# Substitutions in a minibinder against a DUF222 protein

The target was a DUF222 domain-containing protein from Georgenia ruanii.

Target sequence: MESAATQPATPSEELVTADPPADEPIDDAAICTAYGDVLTILENADLGLDDGRMAEQEHEGWYQLATRVLDRLPSSGGGAVRDAIADLQDVAPAIPSGAGEDPAGVRSTEWYAAEEVLGAACDDLGVPLAINVFTGG

Starting binder sequence: SRRHYPRLDRILARSKRKPVVARLEDDEGVQPLQLFRTLEAAARRVRILRRQGLNADLAVREGGRYYSYPV

The predicted pose of the binder on its target:
Amino acid sequence: MESAATQPATPSEELVTADPPADEPIDDAAICTAYGDVLTILENADLGLDDGRMAEQEHEGWYQLATRVLDRLPSSGGGAVRDAIADLQDVAPAIPSGAGEDPAGVRSTEWYAAEEVLGAACDDLGVPLAINVFTGG
Amino acid sequence: SRRHYPRLDRILARSKRKPVVARLEDDEGVQPLQLFRTLEAAARRVRILRRQGLNADLAVREGGRYYSYPV
């Protein structure tokens, strides 16, 4: 009859689900680490521009990418980390690839205010914001 | 209790720079690895890296180059 009704008890796809373990601190810690990647993009772009290794158009492109990476971070569900991410996303909305829009919100006064809140929240979790520096930019 | 680095603190505050965690390799000098918001976070990272066997130190960027500050 229906073969689906007699499916063996083999491990279901639930064992490989996208759902993380029910452990909220791990999720927020991962957000702190991922925001460090946003900061890493910005810092290395700044170093490249300051060192004369990139043009202003290239630097702007890295800033635009940073808005799209920021946009992908979880920002709902409450809590100090997620609320601060939402504030950053409001200040610097994602700029679609090829749009040519000015990333004016990035590193604005409002951006730094929201980032300070995020930094304090990540410090409280024991996962301080870390910026990776690439020699050569 | 937290570790305190008064001379480095004053230098970083005047320059408005973030503390750098760096690795010393062979004869290449100071290789930057990470920046942090606070000196405490950077110093904690240095201690972790040293426990893992890396020759790590605090550093600052000046004139496009990195200089270690012994702790």

All structures and binding changes described here were predicted by computation, not measured.

## Design 1: L33->I

Binder L33, on strand 2, hydrogen-bonded backbone to backbone with target V133. Its substitution by isoleucine was predicted to be neutral, so the starting binder remained the reference. I33 kept the bond, as might be expected of a main-chain contact.

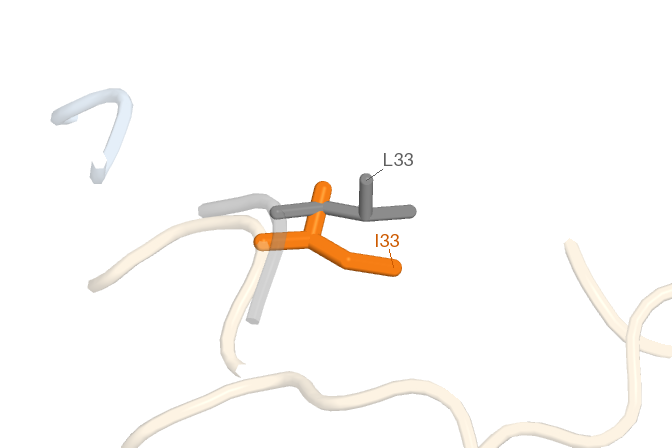
L33->I, with the old side chain gray and the new one orange; target residues, blue in the close-ups, are too distant to appear here. In every panel, a dashed line is a polar contact in that particular model; the description keeps to bonds found in a majority of the models.

## Design 2: F36->W

Tryptophan replaced binder F36, a loop residue resting against target P128, L129 and A130. The predicted effect was strongly negative. No reliable binding mode emerged, perhaps because the larger ring did not fit against this target loop.

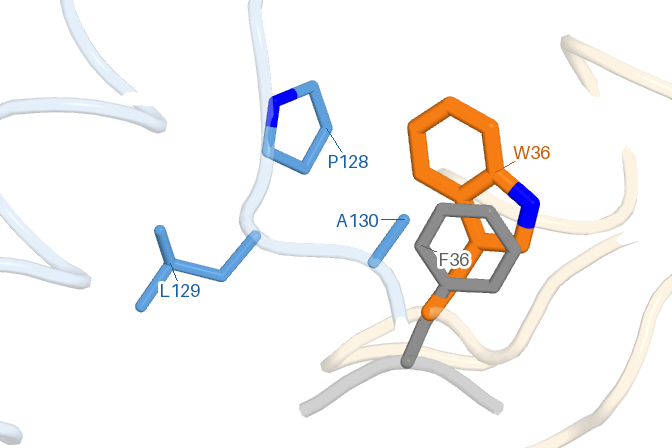
F36->W beside target P128, L129 and A130.

## Design 3: L35->Y, R37->H, T38->K

Binder L35 lay against target I131 and V133 and paired with the I131 backbone. Binder R37 formed salt bridges with target E116 and D123 and hydrogen-bonded to the G119 backbone, while binder T38 only grazed D123.

The design came out far behind in the prediction and could not be placed with confidence. Crowding at position 35 or lost salt bridges could have been responsible, but the effects could not be separated.

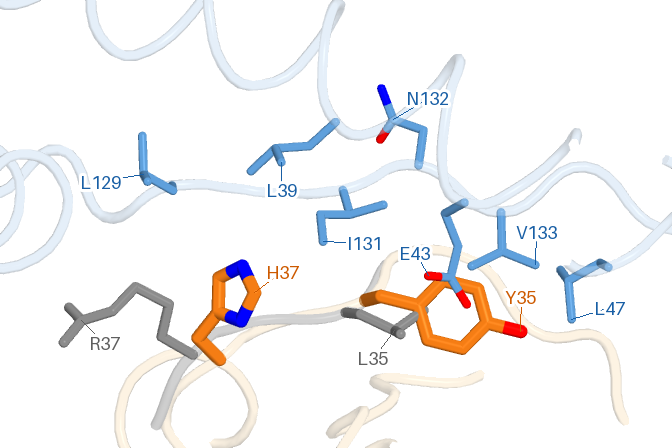
R37->H and L35->Y overlaid on the reference pose, with target residues including E43, L129, I131 and V133.

## Design 4: L35->Q

Here only binder L35, the partner of target I131 and V133, changed. Glutamine was predicted to be highly deleterious. No dependable pose resulted, probably because a polar amide is a poor match for those aliphatic side chains.

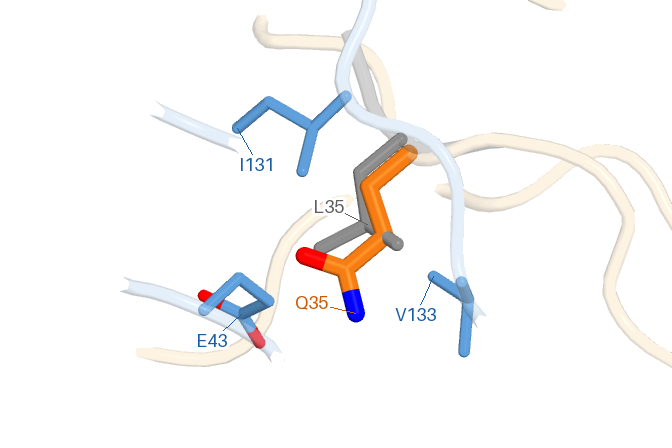
L35->Q overlaid on the reference pose, with target E43, I131 and V133.

## Design 5: Q31->F

Binder Q31, on strand 2, just brushed target T135. With phenylalanine there, the design came out ahead in the prediction and became the reference.

The ring lay across target F134, T135 and G136, and the pose shifted. Binder R14 reached target D50 and binder S15 hydrogen-bonded to target E43, although binder R17 approached the like-charged target R107. Some packing was lost, including binder P32 against target V133. Better coverage of the target's C-terminal segment plausibly outweighed these costs.

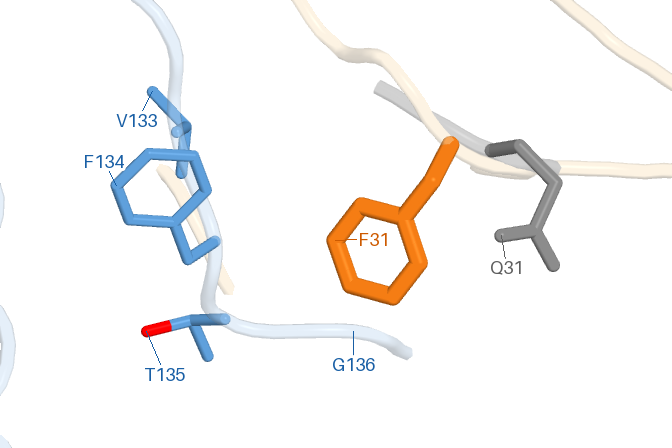
Q31->F with target V133 through G136, the earlier binder overlaid on the new pose.

## Design 6: R17->Y, P19->V, F31->Q

Binder R17 touched target I131 and formed a salt bridge with target E115, close to target R107. Binder P19 had no consistent partner, and binder F31 covered target F134 through G136. Together, the substitutions were predicted to be neutral and were not kept.

Y17 still touched I131, and Q31 hydrogen-bonded to target T135. New contacts elsewhere, including a salt bridge from binder R10 to target D51, may have offset the loss of the phenylalanine.

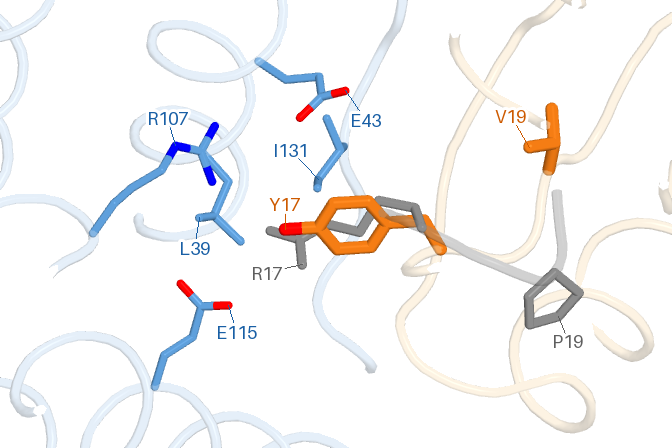
R17->Y and P19->V, with target L39, E43, R107, E115 and I131.

## Design 7: L12->F, Q34->H, R44->Q

Binder L12 skimmed target L47 and V133, binder Q34 hydrogen-bonded to target N132, and binder R44 bonded to the backbone of target G126. The design came out level in the prediction, leaving the reference unchanged.

F12 settled against V133 and H34 preserved the N132 bond, but Q44 lost contact with the target. Gains and losses may have cancelled.

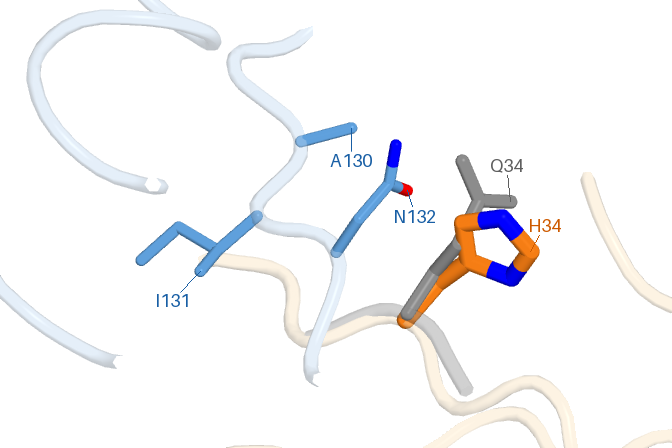
Q34->H beside target A130, I131 and N132.

## Design 8: Q34->R

Arginine replaced binder Q34, the hydrogen-bond partner of target N132. This was predicted to be severely deleterious. No trustworthy complex emerged, suggesting that a long, charged side chain was hard to accommodate beside the paired strands.

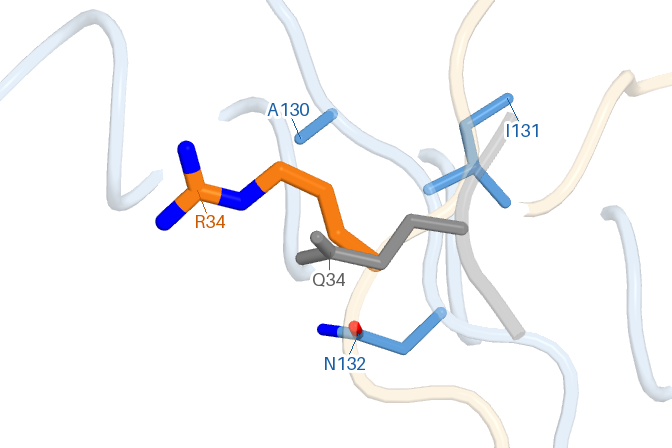
Q34->R overlaid on the reference pose, with target A130, I131 and N132.

## Design 9: F31->K, F36->M, A41->K

Binder F31 covered target F134 through G136, binder F36 met target P128 and A130, and binder A41 also leaned on P128. The predicted effect of replacing all three was large and negative. The pose became uncertain. Lysines at nonpolar contacts and the loss of both rings were plausible causes, though none was isolated.

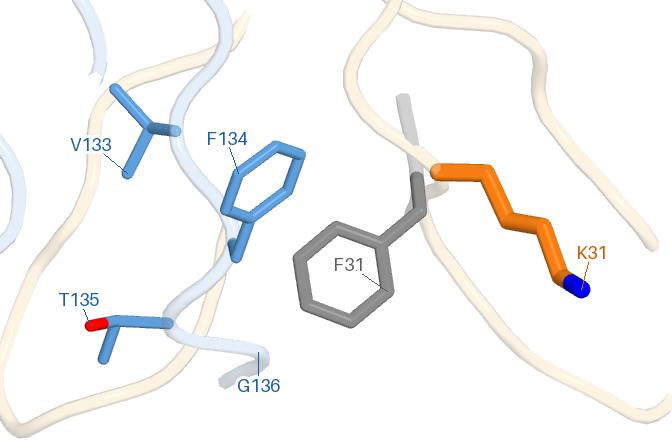
F31->K overlaid on the reference pose, with target V133 through G136.

## Design 10: R7->T

Binder R7, on helix 1, made glancing contact with target G137. Threonine was predicted to be neutral and was not adopted. It found no lasting partner, suggesting that this peripheral position contributed little.

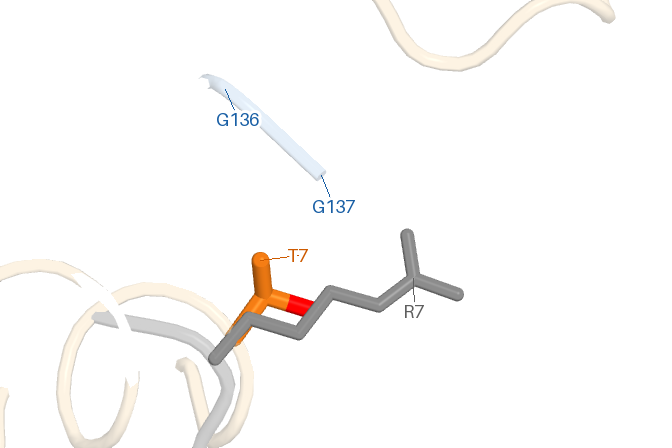
R7->T near target G136 and G137.

## Design 11: R37->Q

Binder R37 bridged target E116 and D123 and bonded to the G119 backbone. The glutamine variant came out behind in the prediction. Q37 hydrogen-bonded to target E115 instead, apparently a poor substitute for a positive charge against this acidic helix.

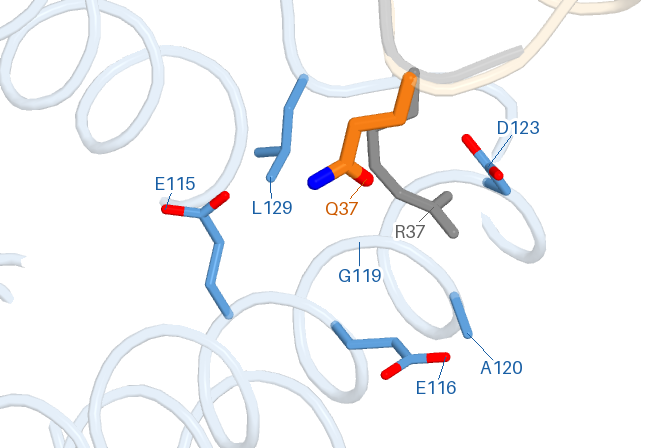
R37->Q with target residues including E115, E116, G119 and D123.

## Design 12: A56->V

Binder A56, on strand 3, had no persistent contact with the target. Valine was predicted to be beneficial, and this design became the reference.

V56 did not engage the target either. Binder P32 regained target V133 and binder R17 no longer sat near target R107, while binder F31 and L33 lost some packing. The contacts did not clearly explain the gain, which may have arisen within the binder's fold.

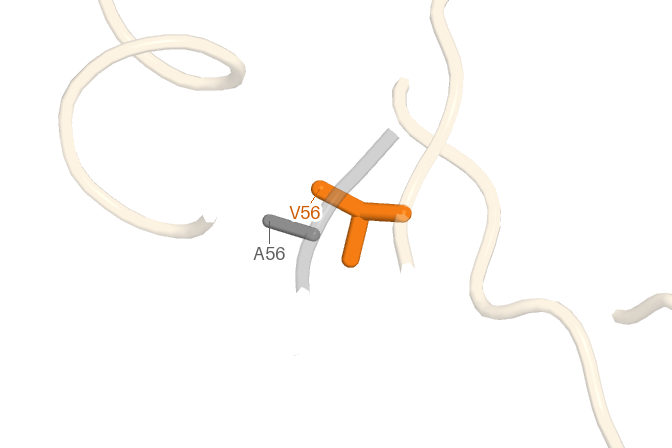
A56->V, with no target residue near enough to draw.

## Design 13: L12->F, G29->S, L39->R

Binder L12 lightly touched target L47, whereas binder G29 and L39 had no regular target partners. The predicted effect was positive, and all three substitutions entered the reference.

F12 nestled against target L47 and V133, while S29 and R39 stayed out of steady contact. Binder K16 met target Y112, and binder K18 took over target I131 from binder R17, which also lost its salt bridge. Fuller hydrophobic packing was a reasonable explanation, but L12->F was never tested alone and had also appeared in the neutral design 7.

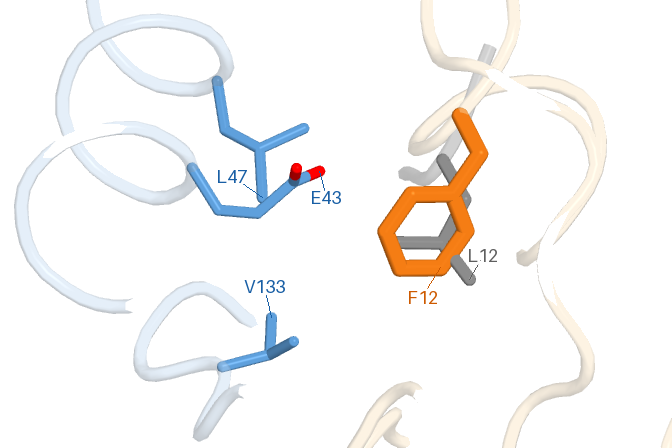
L12->F with target E43, L47 and V133.

## Design 14: Q34->D

Binder Q34 still hydrogen-bonded to target N132. Aspartate in its place was predicted to be deleterious. The bond survived, so the contacts left the result unexplained, although added negative charge may have been unwelcome near an acidic target.

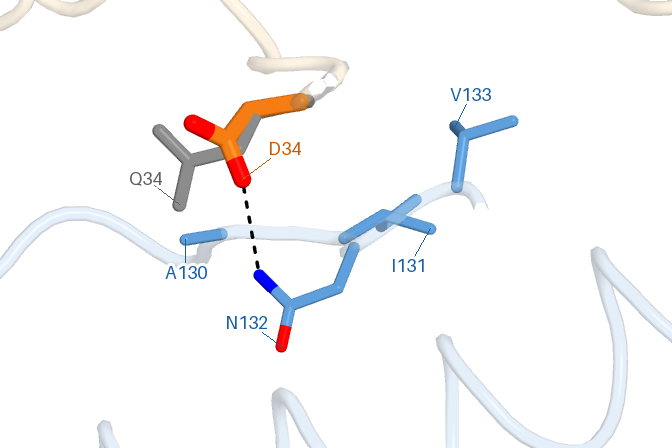
Q34->D beside target A130 through V133.

## Design 15: F36->G

Glycine removed the binder F36 side chain that covered target P128, L129 and A130. The design fell far behind in the prediction, with no well-defined pose. Lost packing and a looser loop were likely reasons; taken with design 2, this suggested a site sized for phenylalanine.

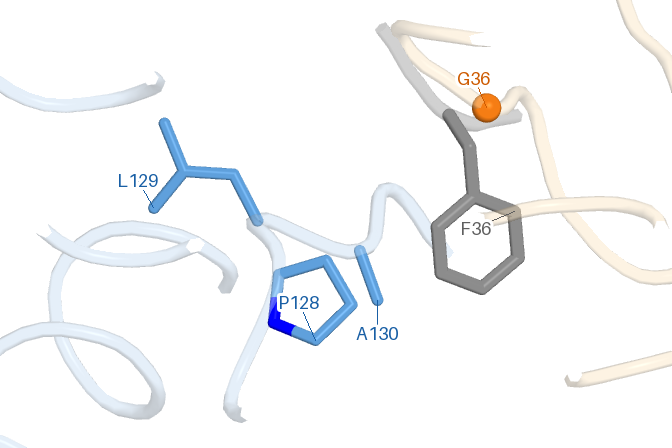
F36->G overlaid on the reference pose, with target P128, L129 and A130.

## Design 16: L35->E

Binder L35 now sat among target E43, I131 and V133. For glutamate, the predicted effect was sharply negative. The binder could not be reliably positioned, presumably because a carboxylate would face both nonpolar side chains and another acid.

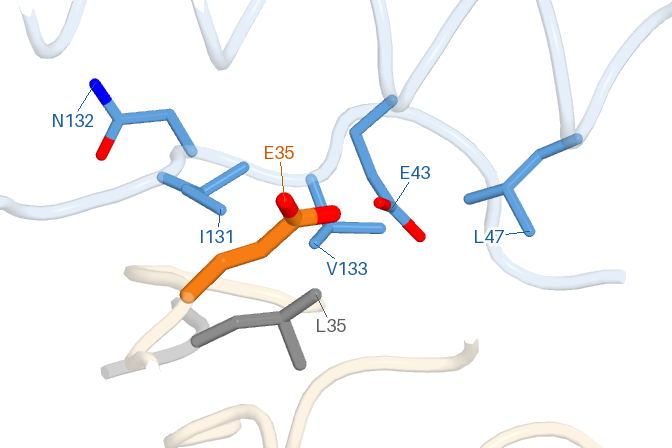
L35->E overlaid on the reference pose, with target residues including E43, I131 and V133.

## Design 17: P32->E

Glutamate replaced binder P32, which rested on target V133. It was predicted to be strongly deleterious. E32 only grazed target V133 and F134, and binder S15, K16 and K18 lost their contacts, although binder L33 gained packing against V133. Proline may have supplied both a compact nonpolar surface and useful backbone restraint.

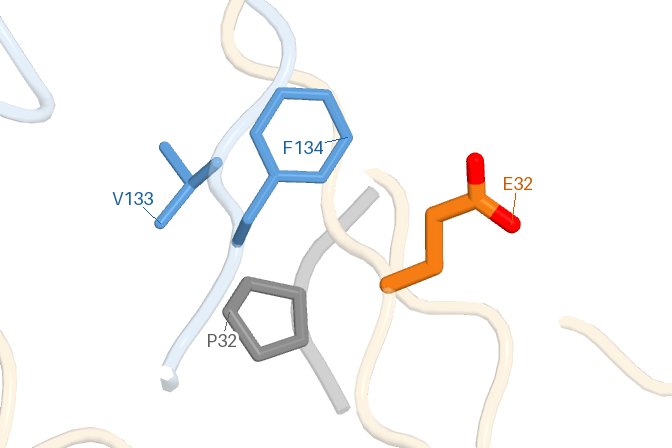
P32->E with target V133 and F134, the earlier binder overlaid on the new pose.

## Design 18: P32->F

The same binder proline, against target V133, was changed to phenylalanine. This design came out far behind in the prediction. F32 scarcely reached target N132, the same binder loop contacts disappeared, and binder R17 again approached target R107. Hydrophobicity alone seemed unable to replace proline's shape.

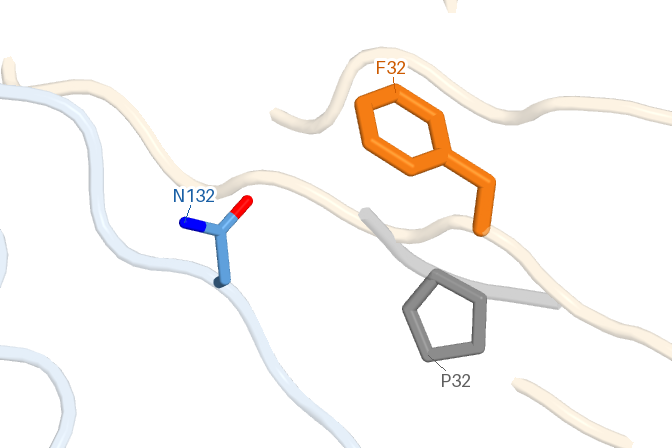
P32->F with target N132, the earlier binder overlaid on the new pose.

## The final binder and what the target wants

Design 13 was the best overall, far ahead of the start in the prediction. It carried L12->F, G29->S, Q31->F, L39->R and A56->V.

Final binder sequence: SRRHYPRLDRIFARSKRKPVVARLEDDESVFPLQLFRTREAAARRVRILRRQGLNVDLAVREGGRYYSYPV

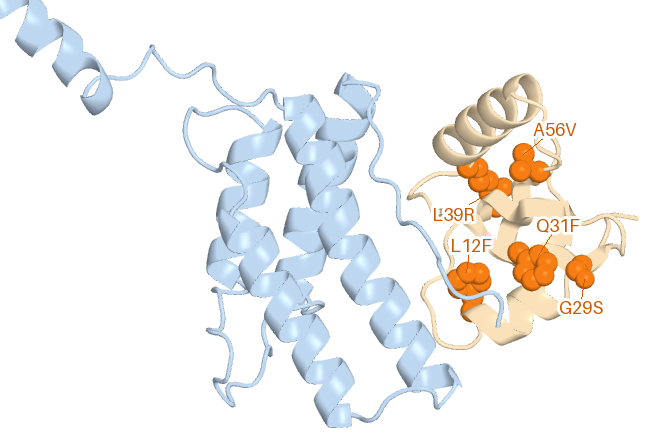
The final complex, with the target pale blue, the binder pale orange and side chains that differ from the start shown as orange spheres.

The predictions favored a binder strand paired with the target's C-terminal segment, with the backbones of binder positions 33 and 35 bonded to target V133 and I131. Along this stretch of the binder, they preferred phenylalanine at 31, proline at 32, an uncharged hydrogen-bonding residue at 34 facing target N132, and leucine at 35, while 33 accepted leucine or isoleucine. In the following loop, they favored phenylalanine at 36 over target P128 through A130, and arginine at 37 against target E116 and D123. Binder V56 appeared to help indirectly, and binder F12 added packing against target L47 and V133, though its own contribution remained uncertain.

The changes to avoid in the binder, as modelled, were replacing P32, placing either charge at 34, making 35 polar or acidic, enlarging or removing the ring at 36, and neutralizing 37.